# Building a nanobody interface on a YcgN family cysteine cluster protein

This site asks a binder to do two jobs at once. Part of the surface is greasy, with tryptophan, valine and leucine side chains that favor nonpolar partners. Threaded through it are arginine, lysine and histidine, which favor acids or polar groups, and stretches of backbone that can take part in hydrogen bonds. A side chain that suits one patch can be wrong a few ångströms away.

The target is a YcgN family cysteine cluster protein from Acetobacteraceae, and the binder is a nanobody. All structures and binding effects described here are computed predictions, not laboratory measurements. Numbering runs sequentially along each chain shown, so it may not match standard antibody numbering.

Target sequence: MTFWTQKTLAQLSNTEWESLCDGCGRCCTVRLRRANLRLLTRLGCPLLSPETGQCSDYANRHERMAHCKALNPENVGDWLPRTCAYRLVKEGKPLPEWHHLVCGDRERVHEGYSVRGWVVPMEPGMDPMKHLVGHEEG

Starting nanobody: QVQLVESGGGLVQSGDSLRLSCTASGRKISDLSVGWYRQAPGKRRELVADIPFDDSTNYADSVKGRFTISRDNTKDTVYLQMNSLKPEDTAVYYCNAIEFGITRVYWGKGTQVTVSS

Computed backbone of the complex, before any changes:
């Protein structure tokens, strides 16, 4: 059963909704908007653990980080990474082959598709414009 | 399939220099944002230096003025010139490459650098 091809985000149960996140951590990277470009950086949220690729204080993340948004079917949009499962489903696109709902393995995302190991947590005084790794339109 | 191969590590004395190389195959290095990380025993892996595809360079405070990162696109190789080495620089050094758009990330297997006092 492939619920993500049969249902809209609003139709998902809580269990189905929570199962979509692959834990890639990319939405917690620092990204900047300049004109029609989104600039991508090597930097991440101060709470993001490079060792696990996960938030180190998930319970308090919204109070500690102004940019941390609780996702819902209405606010999922193009501000999310292009590989985010919520964005892909909303856009009617397939999940990647490395996604755990496709391959059955939650560790596959950490084999080159997540922030684990390379993300640098942002510290006071860092200039994100000095840590660019790419850009995309939109 | 991108592969990253590091070379140039070894055992040296304090004050010596080493030059690390990271050679990419399967993709041109000019299409990647490359960084050097290091991990000492019992320590977290840390970014040492990076060189984005636009050749701006960044360095950890602990290595500024001593290390220089550079790129040779004709050889698909990124170098880390390490001068005035200290025992604190002892670590396994890893090459990291990020595809444009952060769609895929690659790591080398690492090269050991050991600096004796």
């Amino acid at each position: 059963m492939t619920f993500w091809t049969q249902k809209t985000l609003a139709q998902l149960s809580n269990t189905e909704w929570e199962s979509l996140c692959d834990g890639c951590g990319r939405c917690c990277t620092v990204r900047l908007r300049r004109a029609n470009l989104r600039l991508l950086t090597r930097l991440g949220c101060p709470l993001l653990s490079p060792e696990t690729g996960q938030c180190s204080d998930y319970a308090n993340r919204h109070e500690r980080m102004a940019h941390c948004k609780a996702l819902n079917p209405e606010n999922v949009g193009d501000w999310l990474p292009r590989t985010c499962a919520y964005r892909l489903v909303k856009e009617g696109k397939p999940l990647p082959e490395w996604h755990h709902l496709v391959c059955g393995d939650r560790e596959r995302v950490h084999e080159g598709y997540s922030v684990r190991g390379w993300v640098v947590p942002m510290e006071p005084g860092m200039d994100p414009m000095k840590h660019l790794v790419g850009h995309e339109e939109g | 399939q991108v592969q990253l191969v590091e070379s140039g590590g070894g055992l040296v004395q304090s004050g010596d220099s080493l030059r690390l190389s990271c050679t990419a195959s399967g993709r041109k290095i000019s299409d990647l944002s490359v960084g050097w990380y290091r991990q000492a025993p019992g320590k977290r892996r840390e970014l040492v230096a990076d060189i984005p595809f636009d050749d701006s360079t960044n360095y950890a405070d602990s290595v500024k003025g001593r290390f220089t990162i550079s790129r040779d696109n004709t050889k698909d190789t990124v170098y880390l010139q390490m001068n005035s080495l200290k025992p604190e620089d002892t670590a396994v050094y890893y090459c990291n490459a990020i595809e444009f758009g952060i769609t895929r990330v690659y790591w080398g297997k690492g090269t050991q650098v050991t600096v004796s006092s």

The starting nanobody reaches the target mostly through CDR2 and CDR3. Asp50 forms a salt bridge with target Arg42, Ile98 and Ile102 rest against target Trp118 and Val133, and Arg104 sits near target Gly112 and Tyr113. Framework residues contribute too: Arg44 pairs with target Glu51, and Trp107 lies against target Trp118. Each design below changes one residue of the running best.

## The outer end of CDR3, by target Tyr113

The first design is Arg104Gln, and it ranks worse than the starting nanobody, which remains the running best. Arg104 hydrogen-bonds to the backbone of target Glu111 and to Tyr113, and also covers Gly112. Gln104 keeps only its contact with Tyr113. Glutamine is shorter and uncharged, which probably explains the lost reach.

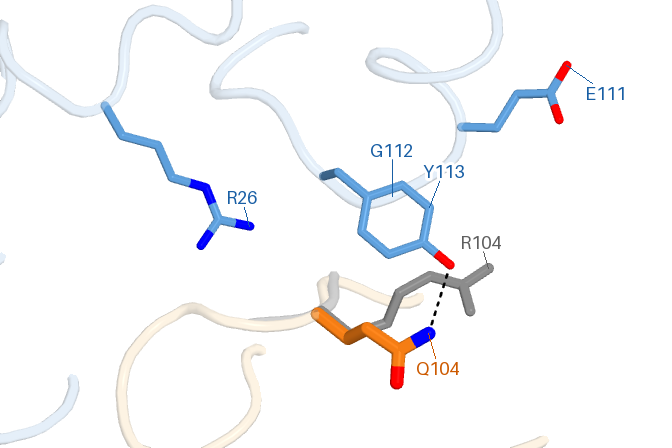
Close-up of Arg104Gln with target residues Arg26, Glu111, Gly112 and Tyr113; the old side chain is gray, the new one orange and the target's residues blue. Here and below, any dashes link polar atoms that lie close in one sampled model; some don't hold up in repeat predictions, and the text doesn't count them.

## CDR2 along target residues 130–132

Next comes Pro52Asn, in CDR2. Predicted affinity increases, and Asn52 is carried forward. Pro52 makes only slight contact with target Leu132, whereas Asn52 hydrogen-bonds to that residue's backbone. The likely gain is a polar side chain where proline has none to offer.

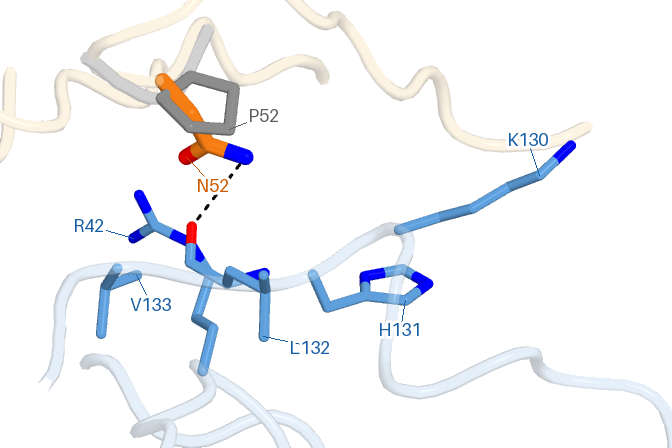
Close-up of Pro52Asn with target residues Arg42, Lys130, His131, Leu132 and Val133.

Asn58Lys, at the far end of CDR2, ranks worse, so Asn58 stays. Asn58 hydrogen-bonds to the backbone of target Lys130; Lys58 gives that up and leans on His131 instead. Adding a positive charge beside a target lysine is a plausible reason for the drop.

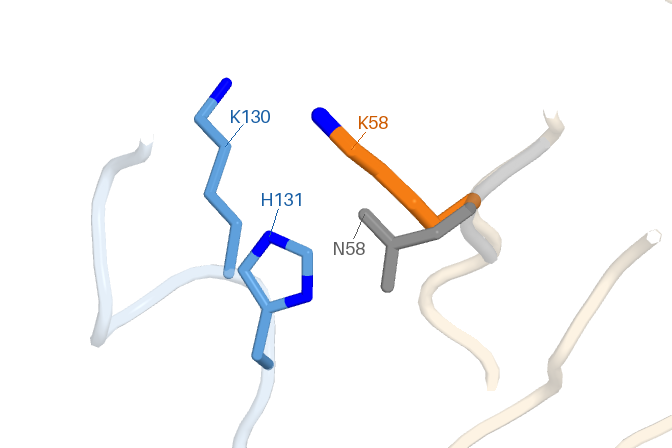
Close-up of Asn58Lys with target residues Lys130 and His131.

With Asp50Glu, the design ranks better and becomes the running best. Asp50 already has a salt bridge with target Arg42. Glu50 keeps it and adds a hydrogen bond to His131, while Asn52 gains one to Arg42. Glutamate carries the same charge on a slightly longer side chain, which may be what lets it serve both target residues.

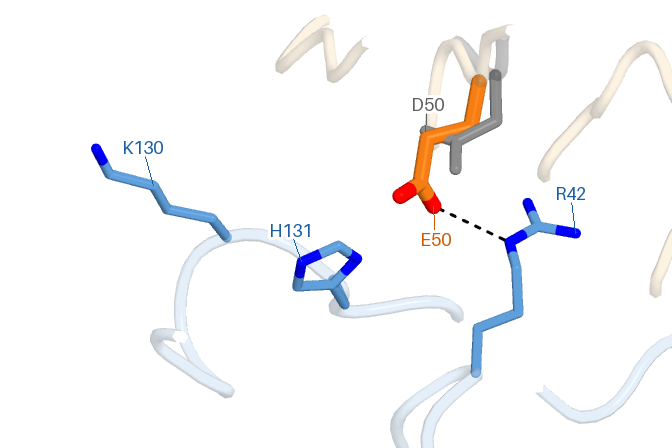
Close-up of Asp50Glu with target residues Arg42, Lys130 and His131.

## CDR1 beside target Arg42

Gly35Asp places another acid near that arginine, and predicted affinity decreases sharply; Gly35 is retained. Gly35 has only slight contact with Arg42, while Asp35 forms a salt bridge with it. On paper that looks like a gain. However, Glu50 loses its packing against Arg42, Asn52 loses its hydrogen bond there, and Phe53 loses contact with target Val133. One reading is that a bulkier, charged residue here disturbs neighbors already serving the same arginine.

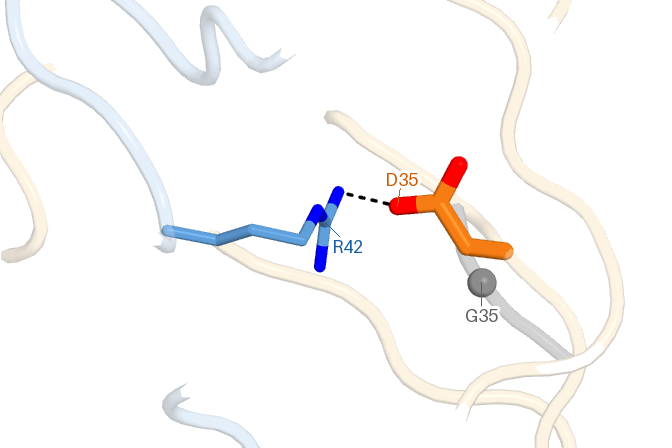
Close-up of Gly35Asp with target residue Arg42.

## CDR3 against target Gly112 and Trp118

The Val105His design ranks far worse and is dropped. Val105 shares a backbone-to-backbone hydrogen bond with target Gly112 and rests against Gly112 and Trp118. His105 preserves all of this and even adds a hydrogen bond to the backbone of Ser114. The only listed loss is the one between Asn52 and Arg42, which hardly accounts for so large a fall. Swapping a compact nonpolar side chain for a larger polar one may carry a cost that the contacts don't show.

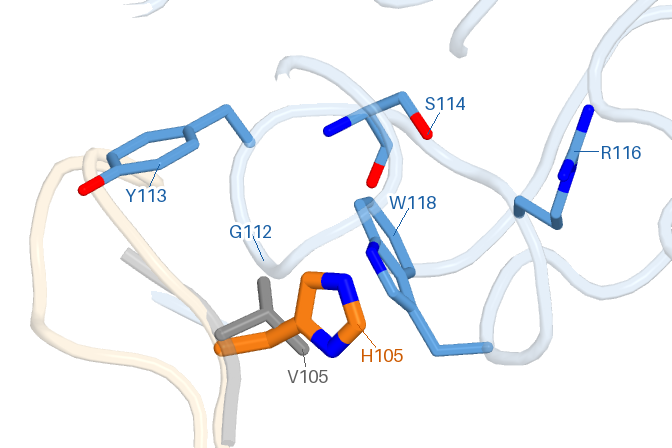
Close-up of Val105His with target residues Gly112, Tyr113, Ser114, Arg116 and Trp118.

One position earlier, Arg104Tyr also ranks worse, leaving Arg104 in the running best. Tyr104 still covers target Gly112 and Tyr113, and it gains contact with Glu111, including a hydrogen bond to its backbone. What it lacks is arginine's hydrogen bond to Tyr113. Like glutamine here, tyrosine also lacks the positive charge, so that charge may matter near Glu111.

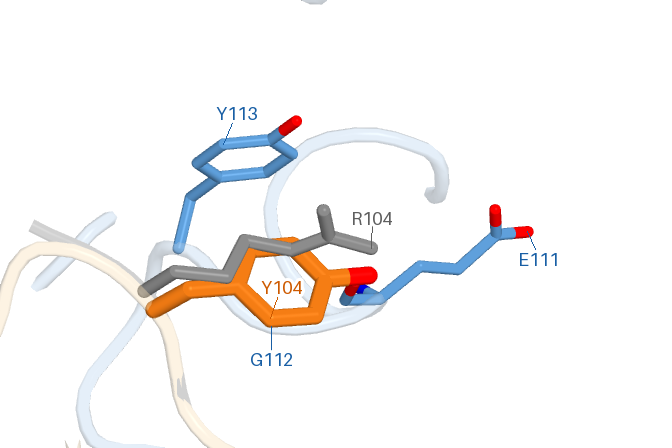
Close-up of Arg104Tyr with target residues Glu111, Gly112 and Tyr113.

## CDR2 over the target strand at Val133

Phe53Val leaves predicted affinity essentially unchanged, and Phe53 stays in place. The phenyl ring lies over target Leu132, Val133 and Gly134; Val53 has no lasting contact with the target, and Asn52 loses its contacts with Leu132 as well. The contacts alone would suggest a penalty, and they don't explain why none appears.

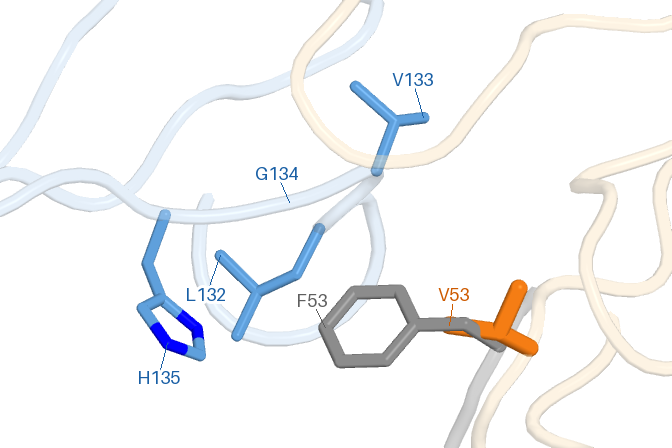
Close-up of Phe53Val with target residues Leu132, Val133, Gly134 and His135.

Phe53Ile is the slightly larger aliphatic version, and it too ranks level with the running best, which is kept. Ile53 likewise loses the contacts with Leu132, Val133 and Gly134. Taken together, these two replacements suggest that the phenylalanine's greasy contact is worth little in the prediction.

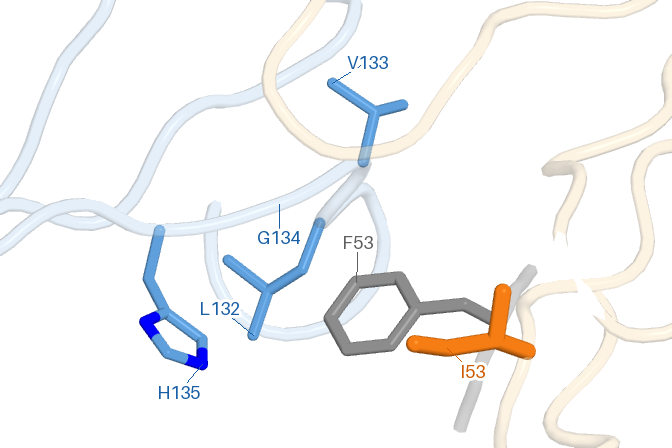
Close-up of Phe53Ile with target residues Leu132, Val133, Gly134 and His135.

For Asn58Leu, predicted affinity falls steeply, and Asn58 remains. In the running best, Asn58 lies against target His131. Leu58 touches both His131 and Lys130, so it has more contact, not less. Asn52, meanwhile, loses its hydrogen bond to Arg42 and its contact with Leu132. A purely nonpolar side chain is probably a poor match for this polar, basic corner.

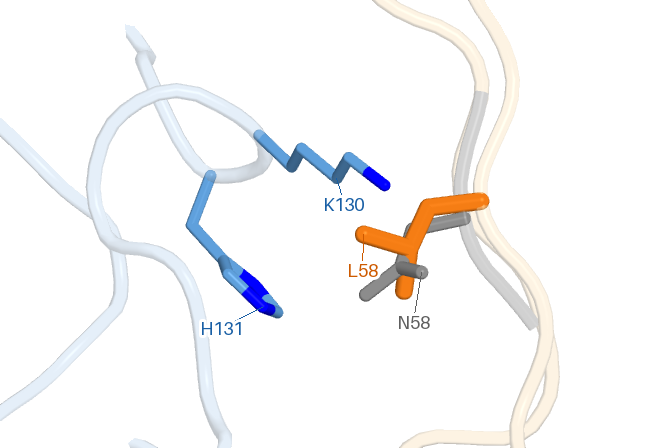
Close-up of Asn58Leu with target residues Lys130 and His131.

## The CDR3 core at target Trp118 and Arg42

Ile98Ser ranks far worse, so the isoleucine is kept. Ile98 sits against target Trp118 and Val133, while Ser98 retains only slight contact with Val133. Nearby, Glu50 loses its packing against Arg42 and Asn52 its hydrogen bond to the same residue. A small polar side chain can't replace the nonpolar surface that Ile98 supplies, which likely explains much of the loss.

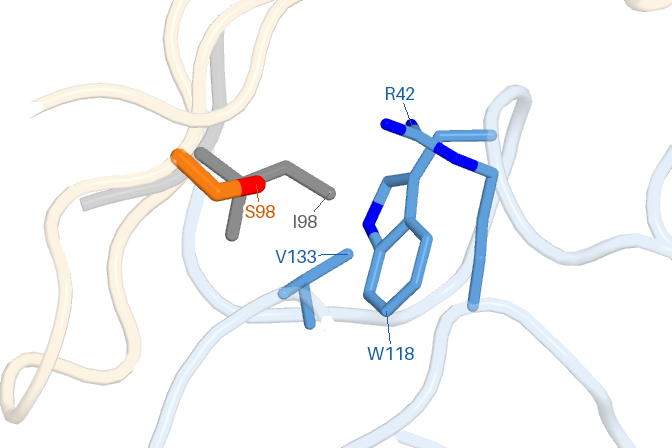
Close-up of Ile98Ser with target residues Arg42, Trp118 and Val133.

The Asn96Trp design also shows a large predicted loss, and Asn96 stays. Asn96 hydrogen-bonds to target Arg42. With Trp96, the modelling settles on no reliable placement, so there are no new contacts to interpret. Bulk is the obvious suspect: a large aromatic replaces a small polar side chain.

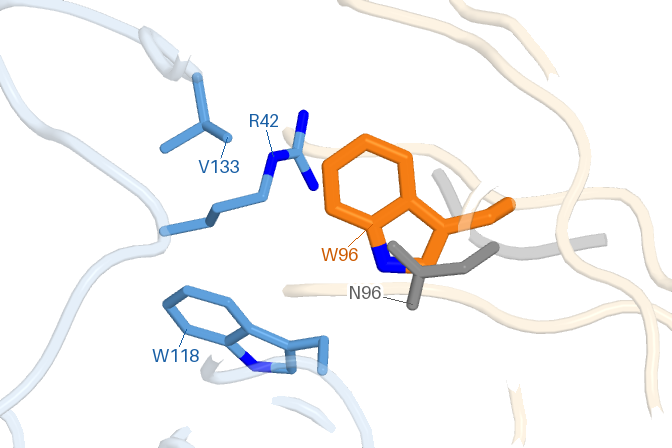
Close-up of Asn96Trp with target residues Arg42, Trp118 and Val133.

## CDR2 at target His131 and the neighboring strand

Asn58Tyr makes no real difference to the ranking, and the running best is unchanged. Tyr58 stays against target His131, as Asn58 does. Around it, Ser33 gains a hydrogen bond to Arg42 while Asn52 loses one. Tyrosine is large but keeps a polar hydroxyl, which may be why it is tolerated where leucine isn't.

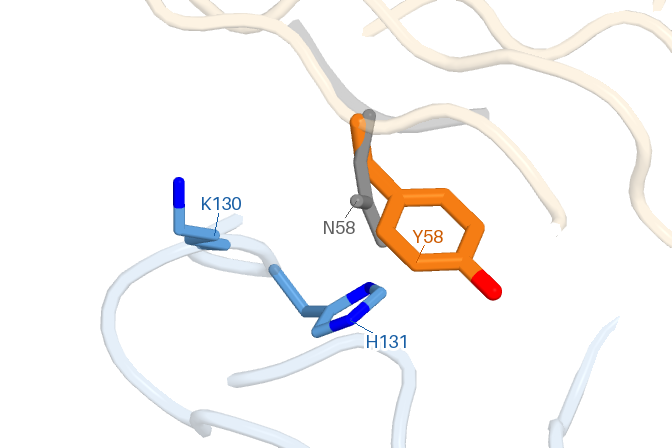
Close-up of Asn58Tyr with target residues Lys130 and His131.

Phe53Tyr raises predicted affinity, and Tyr53 joins the running best. The new ring covers the same three target residues as the old one: Leu132, Val133 and Gly134. Elsewhere, Ile98 now touches Arg42, and Gly101 forms a backbone-to-backbone hydrogen bond with Val133. The direct contacts don't account for the gain; the added hydroxyl may simply suit this mixed, partly polar surface better.

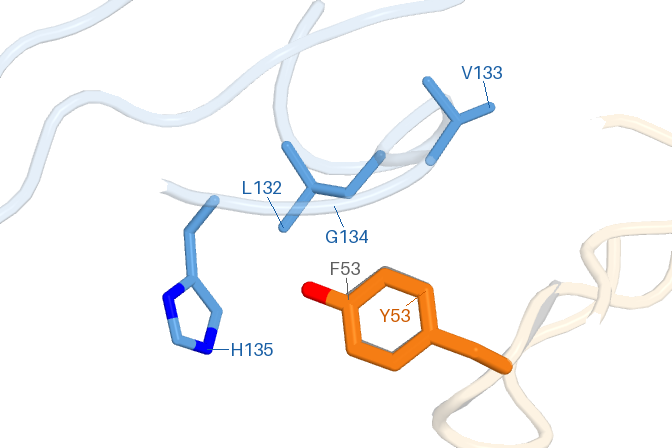
Close-up of Phe53Tyr with target residues Leu132, Val133, Gly134 and His135.

## The CDR3 backbone and its nonpolar anchor

Val105Pro ranks far worse, and Val105 is retained. Its backbone pairs with target Gly112, and its side chain rests against Gly112 and Trp118. Pro105 yields no dependable pose. Proline lacks the backbone N–H of other residues and is more rigid, so it may not support the pairing that valine makes.

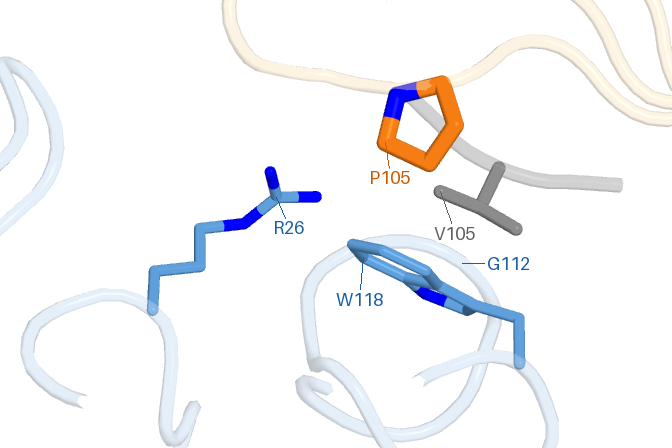
Close-up of Val105Pro with target residues Arg26, Gly112 and Trp118.

Thr103Gly comes out about even, so Thr103 stays. The threonine makes only slight contact with target Tyr113. Gly103 makes a hydrogen bond to Arg26 through its own backbone, yet the ranking doesn't move. Little seems to depend on this side chain.

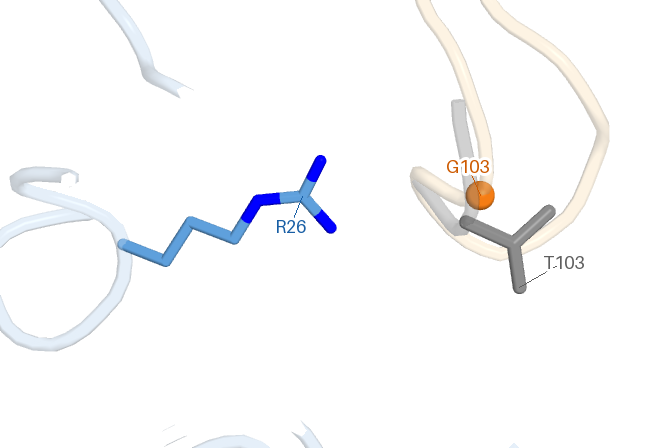
Close-up of Thr103Gly with target residue Arg26.

Ile98Glu ranks far worse and is not carried forward. Ile98 touches target Arg42, Trp118 and Val133, and an acid near Arg42 might sound attractive. No trustworthy pose emerges for Glu98, however. As with serine, the replacement gives up a nonpolar side chain beside Trp118 and Val133, and this one adds a charge.

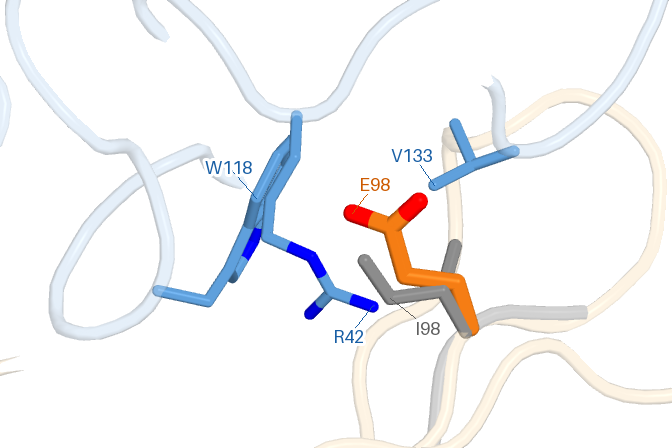
Close-up of Ile98Glu, laid onto the earlier design's pose, with target residues Arg42, Trp118 and Val133.

## The full interface

The overall best is the starting nanobody with Pro52Asn + Asp50Glu + Phe53Tyr. It ranks far better than the start, and its predicted interface is modelled with confidence.

Final nanobody: QVQLVESGGGLVQSGDSLRLSCTASGRKISDLSVGWYRQAPGKRRELVAEINYDDSTNYADSVKGRFTISRDNTKDTVYLQMNSLKPEDTAVYYCNAIEFGITRVYWGKGTQVTVSS

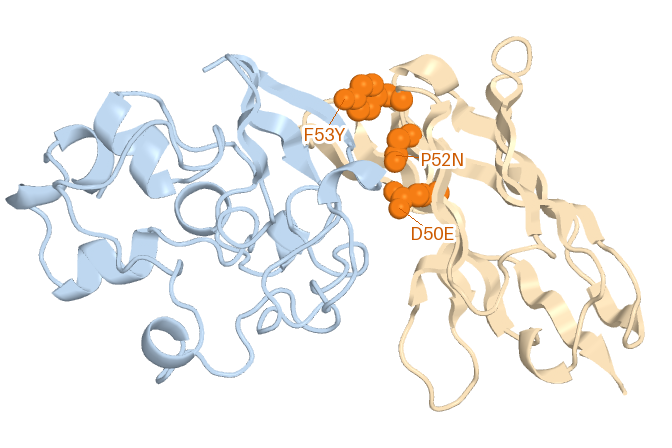
The whole final complex, with the target pale blue, the binder pale orange and the side chains that differ from the start shown as orange spheres.

## What this target wants from a binder

The predictions favor an acid at binder position 50 to hold target Arg42, with glutamate preferred over aspartate because it also reaches His131. They favor asparagine over proline at 52, where a polar side chain can meet Leu132's backbone or Arg42. Position 53 prefers tyrosine; phenylalanine, valine and isoleucine rank about level with each other, for reasons the contacts leave open.

At 58, asparagine or tyrosine is suitable, while lysine and especially leucine are best avoided. CDR3 needs a nonpolar side chain at 98, facing Trp118 and Val133: both serine and glutamate are predicted to be costly. Valine is the best choice tried at 105, far ahead of histidine and proline, and arginine at 104 outranks glutamine and tyrosine. Position 103 looks permissive, though only glycine is tried.

Two cautions rest on single replacements: avoid aspartate at 35 and tryptophan at 96. Tyr37, Arg44, Phe100, Ile102 and Trp107 also line the predicted interface, but none is varied here, so their importance remains untested. The broader lesson is that an extra contact isn't automatically a gain. Asp35, His105 and Leu58 all add contacts with the target, and all rank far worse.